# Refining an antibody against a deaminase domain

The target is a CMP/dCMP-type deaminase domain-containing protein from a Candidatus Vogelbacteria bacterium. Its binding site spans a helix, strands and loops, mixing greasy and charged side chains.

Target: MNTKRTFRELALDIGRRSPCKIQVGAVLSDRKGRVISWGWNHYDDAHKSTVHAEEYAFKRANPDRIKTGGITLTVAGSHCNNHTSVYSRPCIGRCLKLVLKHKIKIIEYTTREGGWEKITVSSIK

Starting antibody Fv: VH: EVQLQQSGPELEKPGASVKISCMASGYTFTYYTMNWVKQSNGKSLEWIGNIYPGDGKTRYNQKFKDKATLTVDKSSSTAYMQLKSLTSEDSAVYYCARGDGDDQKNNALDYWGQGTSVTVSS VL: DIVMTQSPATLSVTPGDRVSLSCRASQSIDFYLHWYQQKSHESPRLLIKYALLSTIPSRFSGSGSGSDFTLSINSVEPEDVGVYYCQNSGGSVYTFGSGTKLEIK

Predicted complex (target, then binder):
């Protein structure tokens, strides 16, 4: 697919699938700019727990494609009612551990001001 | 571009008070905590406390609770720190620094002011 | 308060060296550890946040979690001279290490 939609725009669109008040979408992409997987936050009734968008994206990913390295995680948050931007940095607990486990190189996420922050996971080469 | 511009150097006598300002620009002032840090002798860094301009809530390092008072003026995007009952131990450089996250508790300090030198004559 | 212990106090190096600076917390702070560089006559500058994350690609990298953390410089340049501080934000009071001074031989 050769549309000019950015991964940031895709993450926002994916977040629209979330049933939550704060809608979060996550996209994993490779160094060639190809989508590996995506996910959105939702509630897992069977385990009485919240599934984060990042966790769901990793769960759905083909692990062989993640192993190639240079992976970018793009996370977008917004309010379900008015679609204003929400700070969406991956949580320090579960999600940052997944970032390290899967050797994610770049993380992008929304800020409350409608912009984005792009950061490098410095321990990953 | 985020900028934090602090007021100029202060020279005071023991027992006086000073009020240091930190004017923020380039971001939404009410969305991030403003932190204050003391640096003594160009070495030791100590966190004094922070204030969240959105609601005016403060957190203080207990060591500075009776020394410093943190306030904000949202209309001018300016944070203030008042130091009272100055002694020579208060001679230091004081920085304002922005907290980076949406959580008011566990922040990195991502942008710093230029520092304000306070000298208390003996 | 959580005590942050940095070592060494001073590190003298040759340009091009790979170096590691240590920071240890007196109790677990998970990933709530940040690194700052302060050059002479300047304000501190955030290098690494949350142990691992850099906002600008650089020769600096961070590693560790819990109570033991490392800042690495993969090839030291003369402009890296300064003092490096670690900072805890996992406790109720933010605390800083005493710093590691990096200097050129």
């Amino acid at each position: 697919m050769n549309t000019k939609r950015t991964f940031r725009e895709l993450a926002l669109d994916i977040g629209r699938r979330s049933p939550c008040k704060i809608q979060v979408g996550a996209v994993l992409s490779d160094r060639k700019g190809r989508v590996i997987s995506w996910g959105w936050n939702h509630y897992d009734d069977a385990h009485k727990s919240t599934v984060h968008a990042e966790e769901y994206a990793f769960k759905r990913a083909n692990p062989d494609r993640i192993k190639t390295g240079g992976i970018t995680l793009t996370v977008a948050g917004s309010h379900c009612n008015n679609h204003t931007s929400v700070y969406s940095r991956p949580c320090i607990g579960r999600c940052l551990k997944l970032v390290l486990k899967h050797k994610i190189k770049i993380i992008e996420y929304t800020t409350r001001e409608g912009g984005w922050e792009k950061i490098t996971v410095s321990s990953i080469k | 571009e985020v900028q934090l511009q602090q007021s100029g150097p202060e020279l005071e006598k023991p027992g006086a008070s000073v009020k240091i300002s930190c004017m923020a620009s380039g971001y939404t002032f009410t969305y991030y905590t403003m932190n204050w840090v003391k640096q003594s002798n160009g070495k030791s860094l100590e966190w004094i406390g922070n204030i969240y301009p959105g609601d005016g809530k403060t957190r203080y390092n207990q060591k500075f609770k009776d020394k410093a008072t943190l306030t904000v003026d949202k209309s001018s995007s300016t944070a203030y720190m008042q130091l009272k009952s100055l002694t020579s131990e208060d001679s230091a450089v004081y920085y304002c620094a922005r907290g980076d996250g949406d959580d008011q508790k566990n922040n990195a300090l991502d942008y710093w002011g230029q520092g304000t030198s306070v000298t208390v004559s003996s | 308060d959580i005590v942050m212990t940095q070592s060494p106090a001073t590190l003298s190096v040759t340009p091009g060296d790979r170096v590691s600076l240590s920071c240890r917390a007196s109790q677990s702070i998970d990933f709530y550890l940040h690194w700052y560089q302060q050059k002479s006559h300047e304000s501190p500058r955030l290098l690494i946040k949350y142990a691992l994350l850099s906002t600008i690609p650089s020769r600096f990298s961070g590693s560790g979690s819990g109570s033991d953390f490392t800042l690495s410089i993969n090839s030291v340049e003369p402009e890296d001279v300064g003092v490096y501080y670690c900072q805890n934000s996992g406790g109720s009071v933010y605390t800083f290490g005493s710093g590691t001074k990096l200097e050129i031989k």

All structures and outcomes here are computed predictions, not measurements. Binder residues are marked HC (heavy chain) or LC (light chain) and numbered sequentially along each chain; unmarked residues are the target's. Each variant is built on, and compared with, the best design so far.

## Variant 1

HC Asp100 grazes Tyr87 and Arg89, LC Tyr32 rests on Ile92, and LC Thr55 on Ile119. Does HC D100F + LC Y32W + LC T55D improve affinity?

Result: No, predicted affinity is far poorer. No reliable bound structure emerges, so contacts cannot explain the loss.

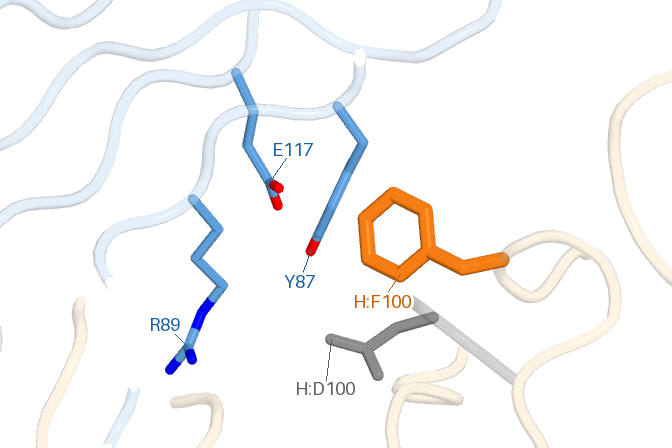
HC D100F near Tyr87, Arg89 and Glu117, with the old side chain gray, the new orange and target residues blue. Throughout, dashed lines are the polar contacts of just the one model drawn; the text counts only contacts that most of the models share.

## Variant 2

LC Ser54 makes a backbone-to-backbone hydrogen bond with Thr120. Would LC S54Q make the binder better?

Result: Probably not; it looks about unchanged. Glutamine keeps that bond, which needs no particular side chain, and leans on Thr120 and Ser122 without evident benefit.

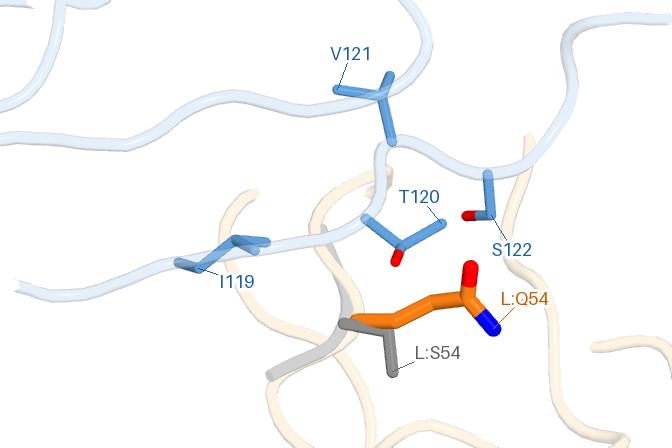
LC S54Q beside Thr120 and Ser122.

## Variant 3

HC Tyr52 hydrogen-bonds to Arg112. LC Leu52 touches Leu100, and its backbone bonds to Ser122. Does HC Y52R + LC L52M weaken or strengthen the grip?

Result: It greatly weakens the predicted grip, leaving the binder's placement uncertain. An arginine facing Arg112 could be repelled, though neither replacement is tested alone.

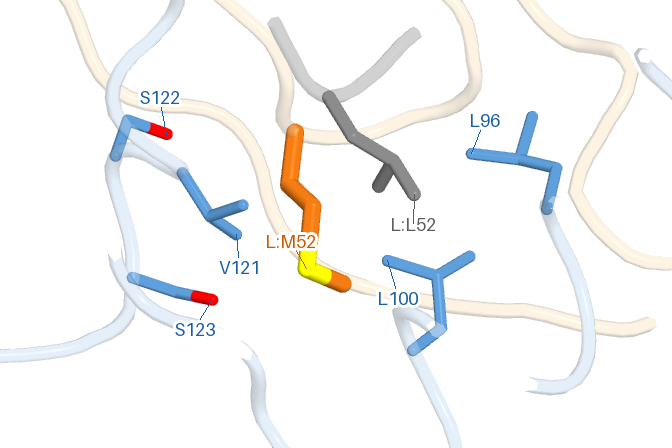
LC L52M near Leu96, Leu100 and Ser122.

## Variant 4

HC Asp102 lies against Tyr87, LC Tyr32 against Ile92, and LC Leu52 against Leu100. Does HC D102L + LC Y32W + LC L52F leave binding intact?

Result: No, predicted binding is badly impaired, with no trustworthy complex to inspect. The larger rings may crowd the helix and neighboring loop.

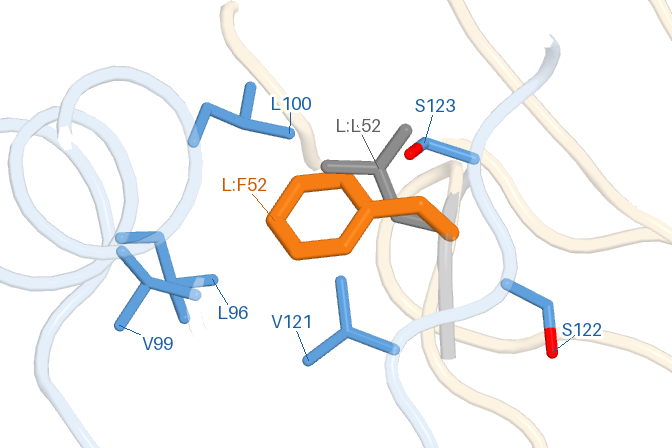
LC L52F near Leu96, Val99 and Leu100.

## Variant 5

LC Leu52 sits between Leu100 and Ser122. Is LC L52V likely to harm binding?

Result: No, it is predicted to help, and is carried forward. Valine keeps Leu100 and the Ser122 bonds while also touching Leu96. Its compact, beta-branched shape probably suits this strand-like pairing beside the helix.

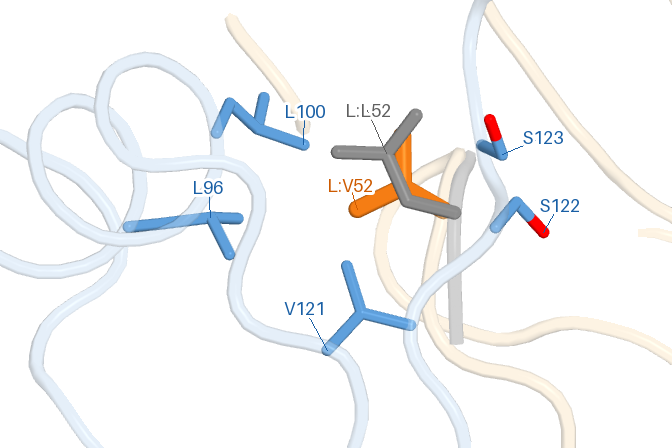
LC L52V with Leu96, Leu100 and Ser122.

## Variant 6

HC Tyr31 lies against Arg112 and Glu113, while LC Ser54 pairs with Thr120. Is HC Y31F + LC S54N affinity-enhancing, affinity-reducing or neutral?

Result: Affinity-enhancing in the prediction, and both replacements stay. Phenylalanine keeps the ring's contacts. Asparagine adds packing on Thr120 and a hydrogen bond to Ser122, and LC Leu53 reaches Ile107. The new bond may help, but the credit cannot be divided.

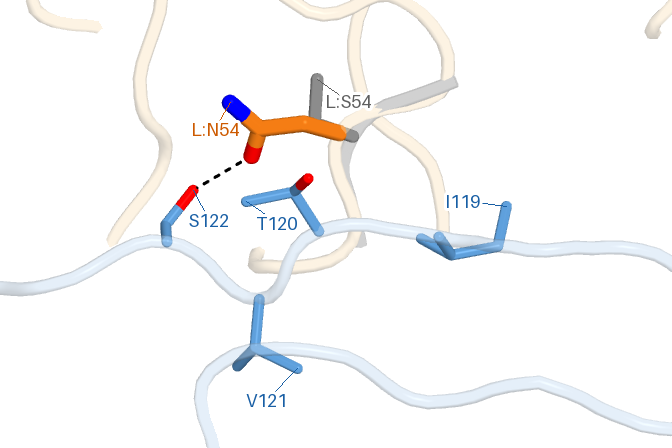
LC S54N beside Thr120 and Ser122.

## Variant 7

HC Asp110 has no lasting target contact. Does HC D110R give better affinity?

Result: No, predicted affinity is about equal. Arginine forms a salt bridge with Glu117, while HC Thr28 loses its packing on Glu113. These may cancel, or the bridge may barely repay the cost of shedding water.

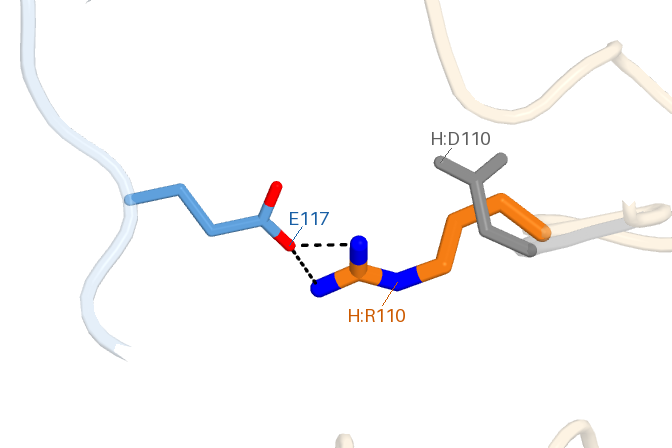
HC D110R near Glu117.

## Variant 8

HC Gly101 only brushes Tyr87, which HC Asp102 presses against. Would HC G101L + HC D102N improve the binder?

Result: Probably not; it looks worse. Leucine meets Tyr87 and Arg89, but asparagine leaves Tyr87 and merely grazes Arg112. LC Lys49 also loses a hydrogen bond to Tyr109. Replacing flexible glycine or removing the charge may unsettle the loop.

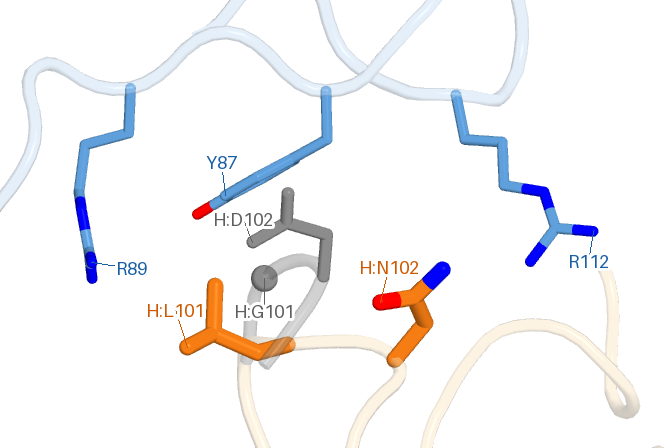
HC G101L + HC D102N near Tyr87, Arg89 and Arg112.

## Variant 9

HC Gly101 skims Tyr87, and LC Asn54 bonds to Thr120 and Ser122. Does HC G101D + LC N54Q loosen or tighten the grip?

Result: Neither; the modelled grip is essentially unchanged. Glutamine preserves both bonds. Aspartate packs against Tyr87 and forms a salt bridge with Arg89, but LC Tyr50 loses its hydrogen bond there, suggesting that Arg89 simply swaps partners.

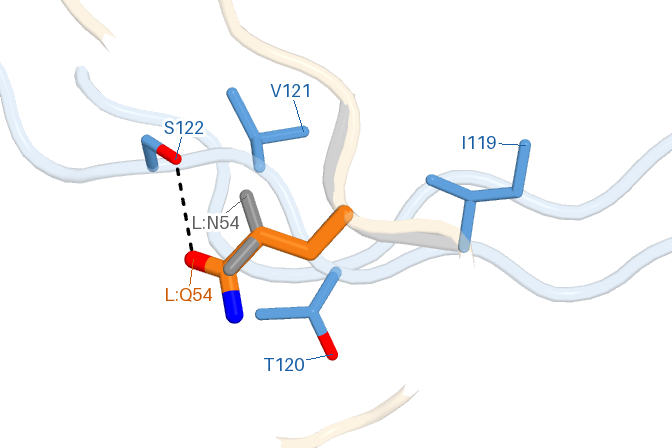
LC N54Q beside Thr120 and Ser122.

## Variant 10

HC Thr28 contacts Glu113, HC Tyr52 bonds to Arg112, and LC Tyr32 touches Ile92. Does binding survive HC T28Y + HC Y52F + LC Y32F intact?

Result: No, predicted binding suffers severely. The Glu113 and Ile92 contacts persist, but HC Phe52, lacking a hydroxyl, loses the Arg112 bond, and HC Asp102 shifts from Tyr87 to Arg112. Either change could contribute.

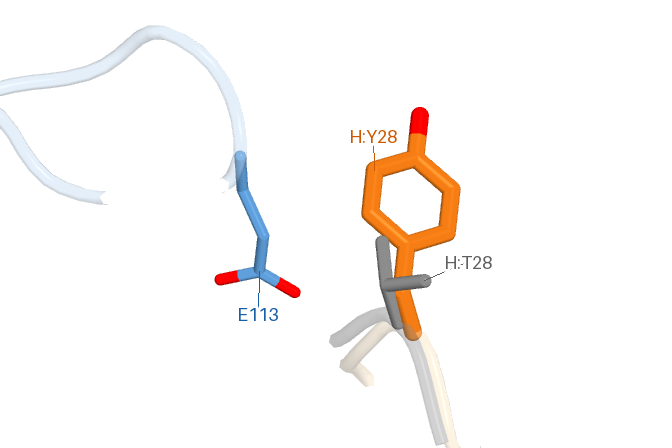
HC T28Y next to Glu113.

## Variant 11

HC Asp102 rests on Tyr87 and LC Tyr32 on Ile92. Is HC D102L + LC Y32F likely to be harmful?

Result: Yes, likely very harmful. Both contacts remain and leucine adds Arg112, but packing is lost between HC Thr28 and Glu113 and between LC Leu53 and Ile107. The aspartate's charge or the tyrosine's hydroxyl may matter more than the contacts reveal.

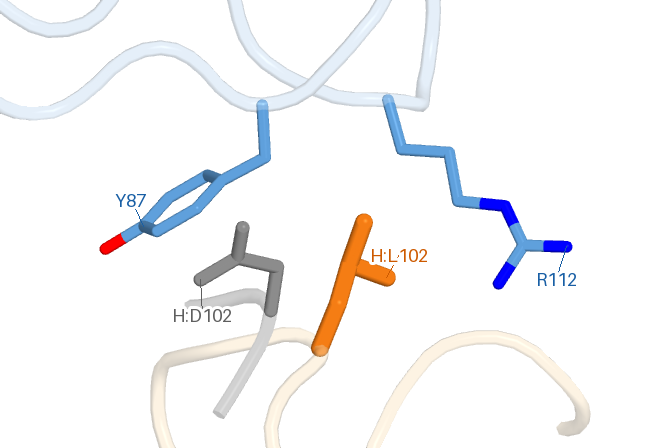
HC D102L with Tyr87 and Arg112.

## Variant 12

LC Phe31 covers Ile92, Leu96, Lys97 and Leu100; HC Asp110 and LC Thr55 now make no consistent contact. How would you classify the effect of HC D110R + LC F31L + LC T55V on affinity?

Result: Predicted to be affinity-enhancing, so all three are kept. Leucine retains the greasy partners but releases Lys97, which forms a salt bridge with LC Asp30. LC Leu53 gains Leu96. Arginine only grazes Glu117 and valine finds no steady partner, so a better fit at the helix is a plausible, unproven explanation.

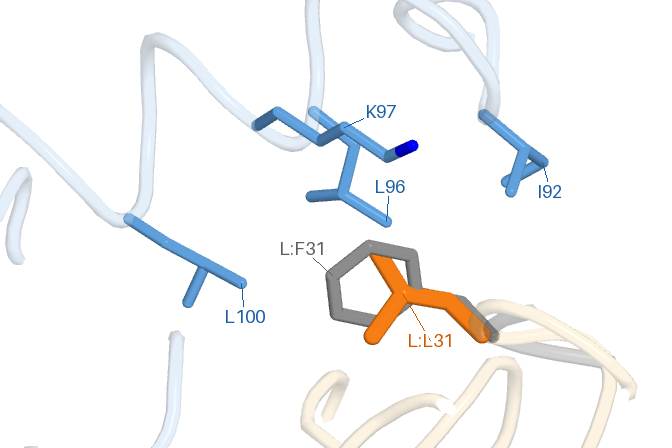
LC F31L with Ile92, Leu96, Lys97 and Leu100.

## Variant 13

HC Thr28 packs against Glu113 and bonds to it through backbone. Does HC T28N raise affinity?

Result: No, computed affinity is about equal. Asparagine hardly reaches Glu113, suggesting that this contact contributes little.

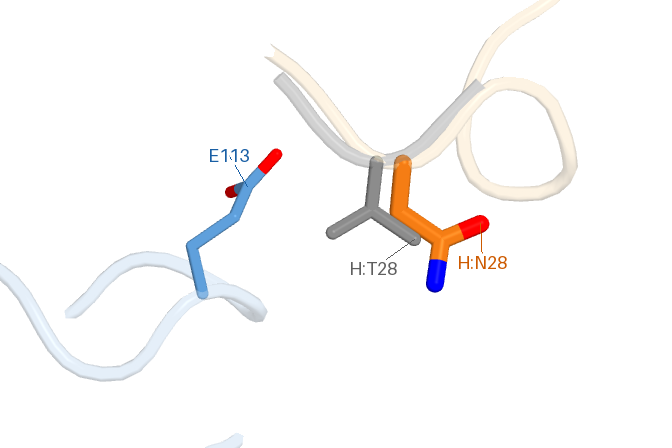
HC T28N next to Glu113.

## Variant 14

HC Phe31 lies across Arg112 and Glu113, and LC Asp30 pairs with Lys97. Would HC F31E + LC D30T make a better binder?

Result: Probably not; it looks far worse. Glutamate gains a salt bridge with Arg112 but sits near like-charged Glu113, and threonine forfeits the Lys97 bridge. HC Tyr52's bond to Arg112 and HC Thr28's packing on Glu113 also disappear. Repulsion and lost pairings probably outweigh the gain.

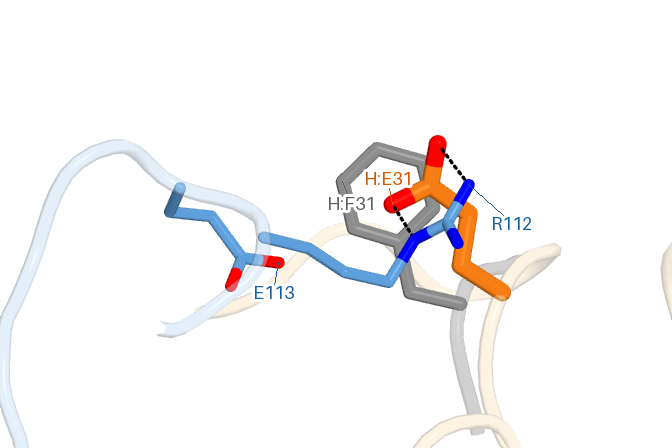
HC F31E with Arg112 and Glu113.

## Variant 15

HC Phe31 touches Arg112 and Glu113; LC Val52 meets Leu100 and Ser122. Does HC F31Y + LC V52T weaken or strengthen the hold?

Result: It sharply weakens the predicted hold. Tyrosine keeps Arg112 but loses Glu113. Threonine retains valine's contacts and shape, but its hydroxyl may be costly beside greasy Leu100.

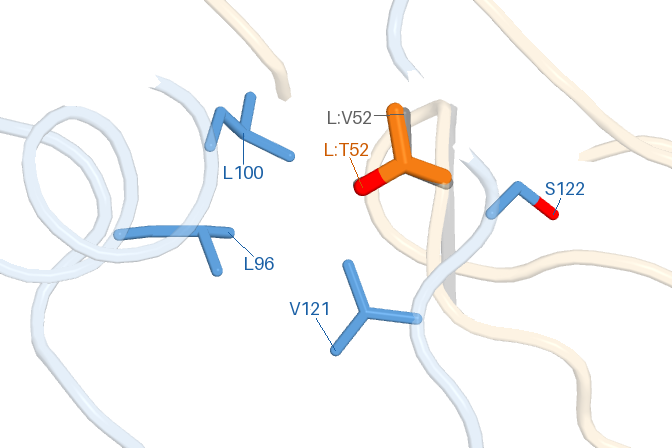
LC V52T near Leu96, Leu100 and Ser122.

## Variant 16

HC Phe31 still rests on Arg112 and Glu113, and LC Val52 on Leu100. Does HC F31Y + LC V52L, restoring both starting residues, leave binding intact?

Result: No, it impairs predicted binding. Both positions keep their contacts and leucine also presses on Ser122, but LC Tyr50 loses its Arg89 bond. This fits variant 5's preference for valine. The milder loss than in variant 15 suggests that polarity costs more here than leucine's extra bulk.

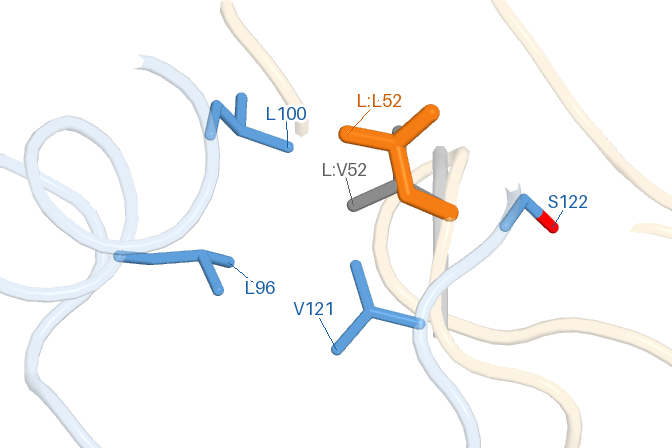
LC V52L near Leu96, Leu100 and Ser122.

## What this target wants

The best design is variant 12, predicted to bind far better than the start. It carries HC Y31F + HC D110R + LC F31L + LC L52V + LC S54N + LC T55V.

Final design: VH: EVQLQQSGPELEKPGASVKISCMASGYTFTFYTMNWVKQSNGKSLEWIGNIYPGDGKTRYNQKFKDKATLTVDKSSSTAYMQLKSLTSEDSAVYYCARGDGDDQKNNALRYWGQGTSVTVSS VL: DIVMTQSPATLSVTPGDRVSLSCRASQSIDLYLHWYQQKSHESPRLLIKYAVLNVIPSRFSGSGSGSDFTLSINSVEPEDVGVYYCQNSGGSVYTFGSGTKLEIK

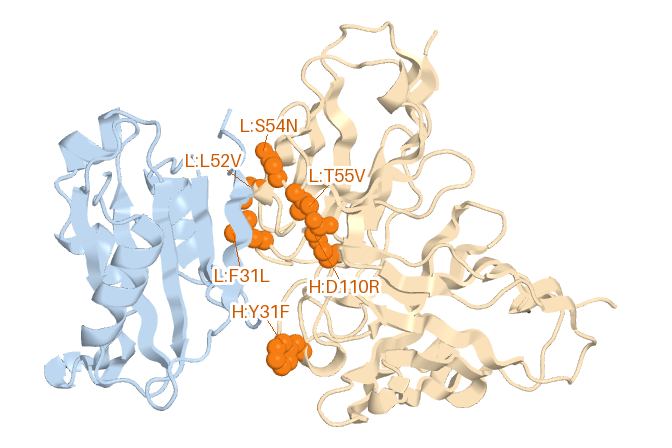
The final complex, with the target pale blue, the binder pale orange and changed side chains as orange spheres.

The predictions favor moderately sized, nonpolar side chains against Ile92, Leu96 and Leu100: leucine at LC 31 and, most clearly, valine at LC 52, with LC Leu53 reaching Ile107 and Ile119. The backbone at LC 52 and 54 pairs with Ser122 and Thr120, and an amide at LC 54 can add a hydrogen bond.

Around this core, they favor LC Asp30 opposite Lys97, LC Lys49 opposite Glu117, and LC Tyr50 at Arg89. The Arg112–Glu113 loop appears to suit phenylalanine at HC 31 and hydrogen-bonding tyrosines at HC 32 and 52.

They discourage replacing LC Tyr32, HC Tyr52 or HC Asp102, an acid at HC 31, and bulk or polarity at LC 52, although most of this evidence comes from combined replacements. An extra salt bridge alone is no assurance of better predicted binding.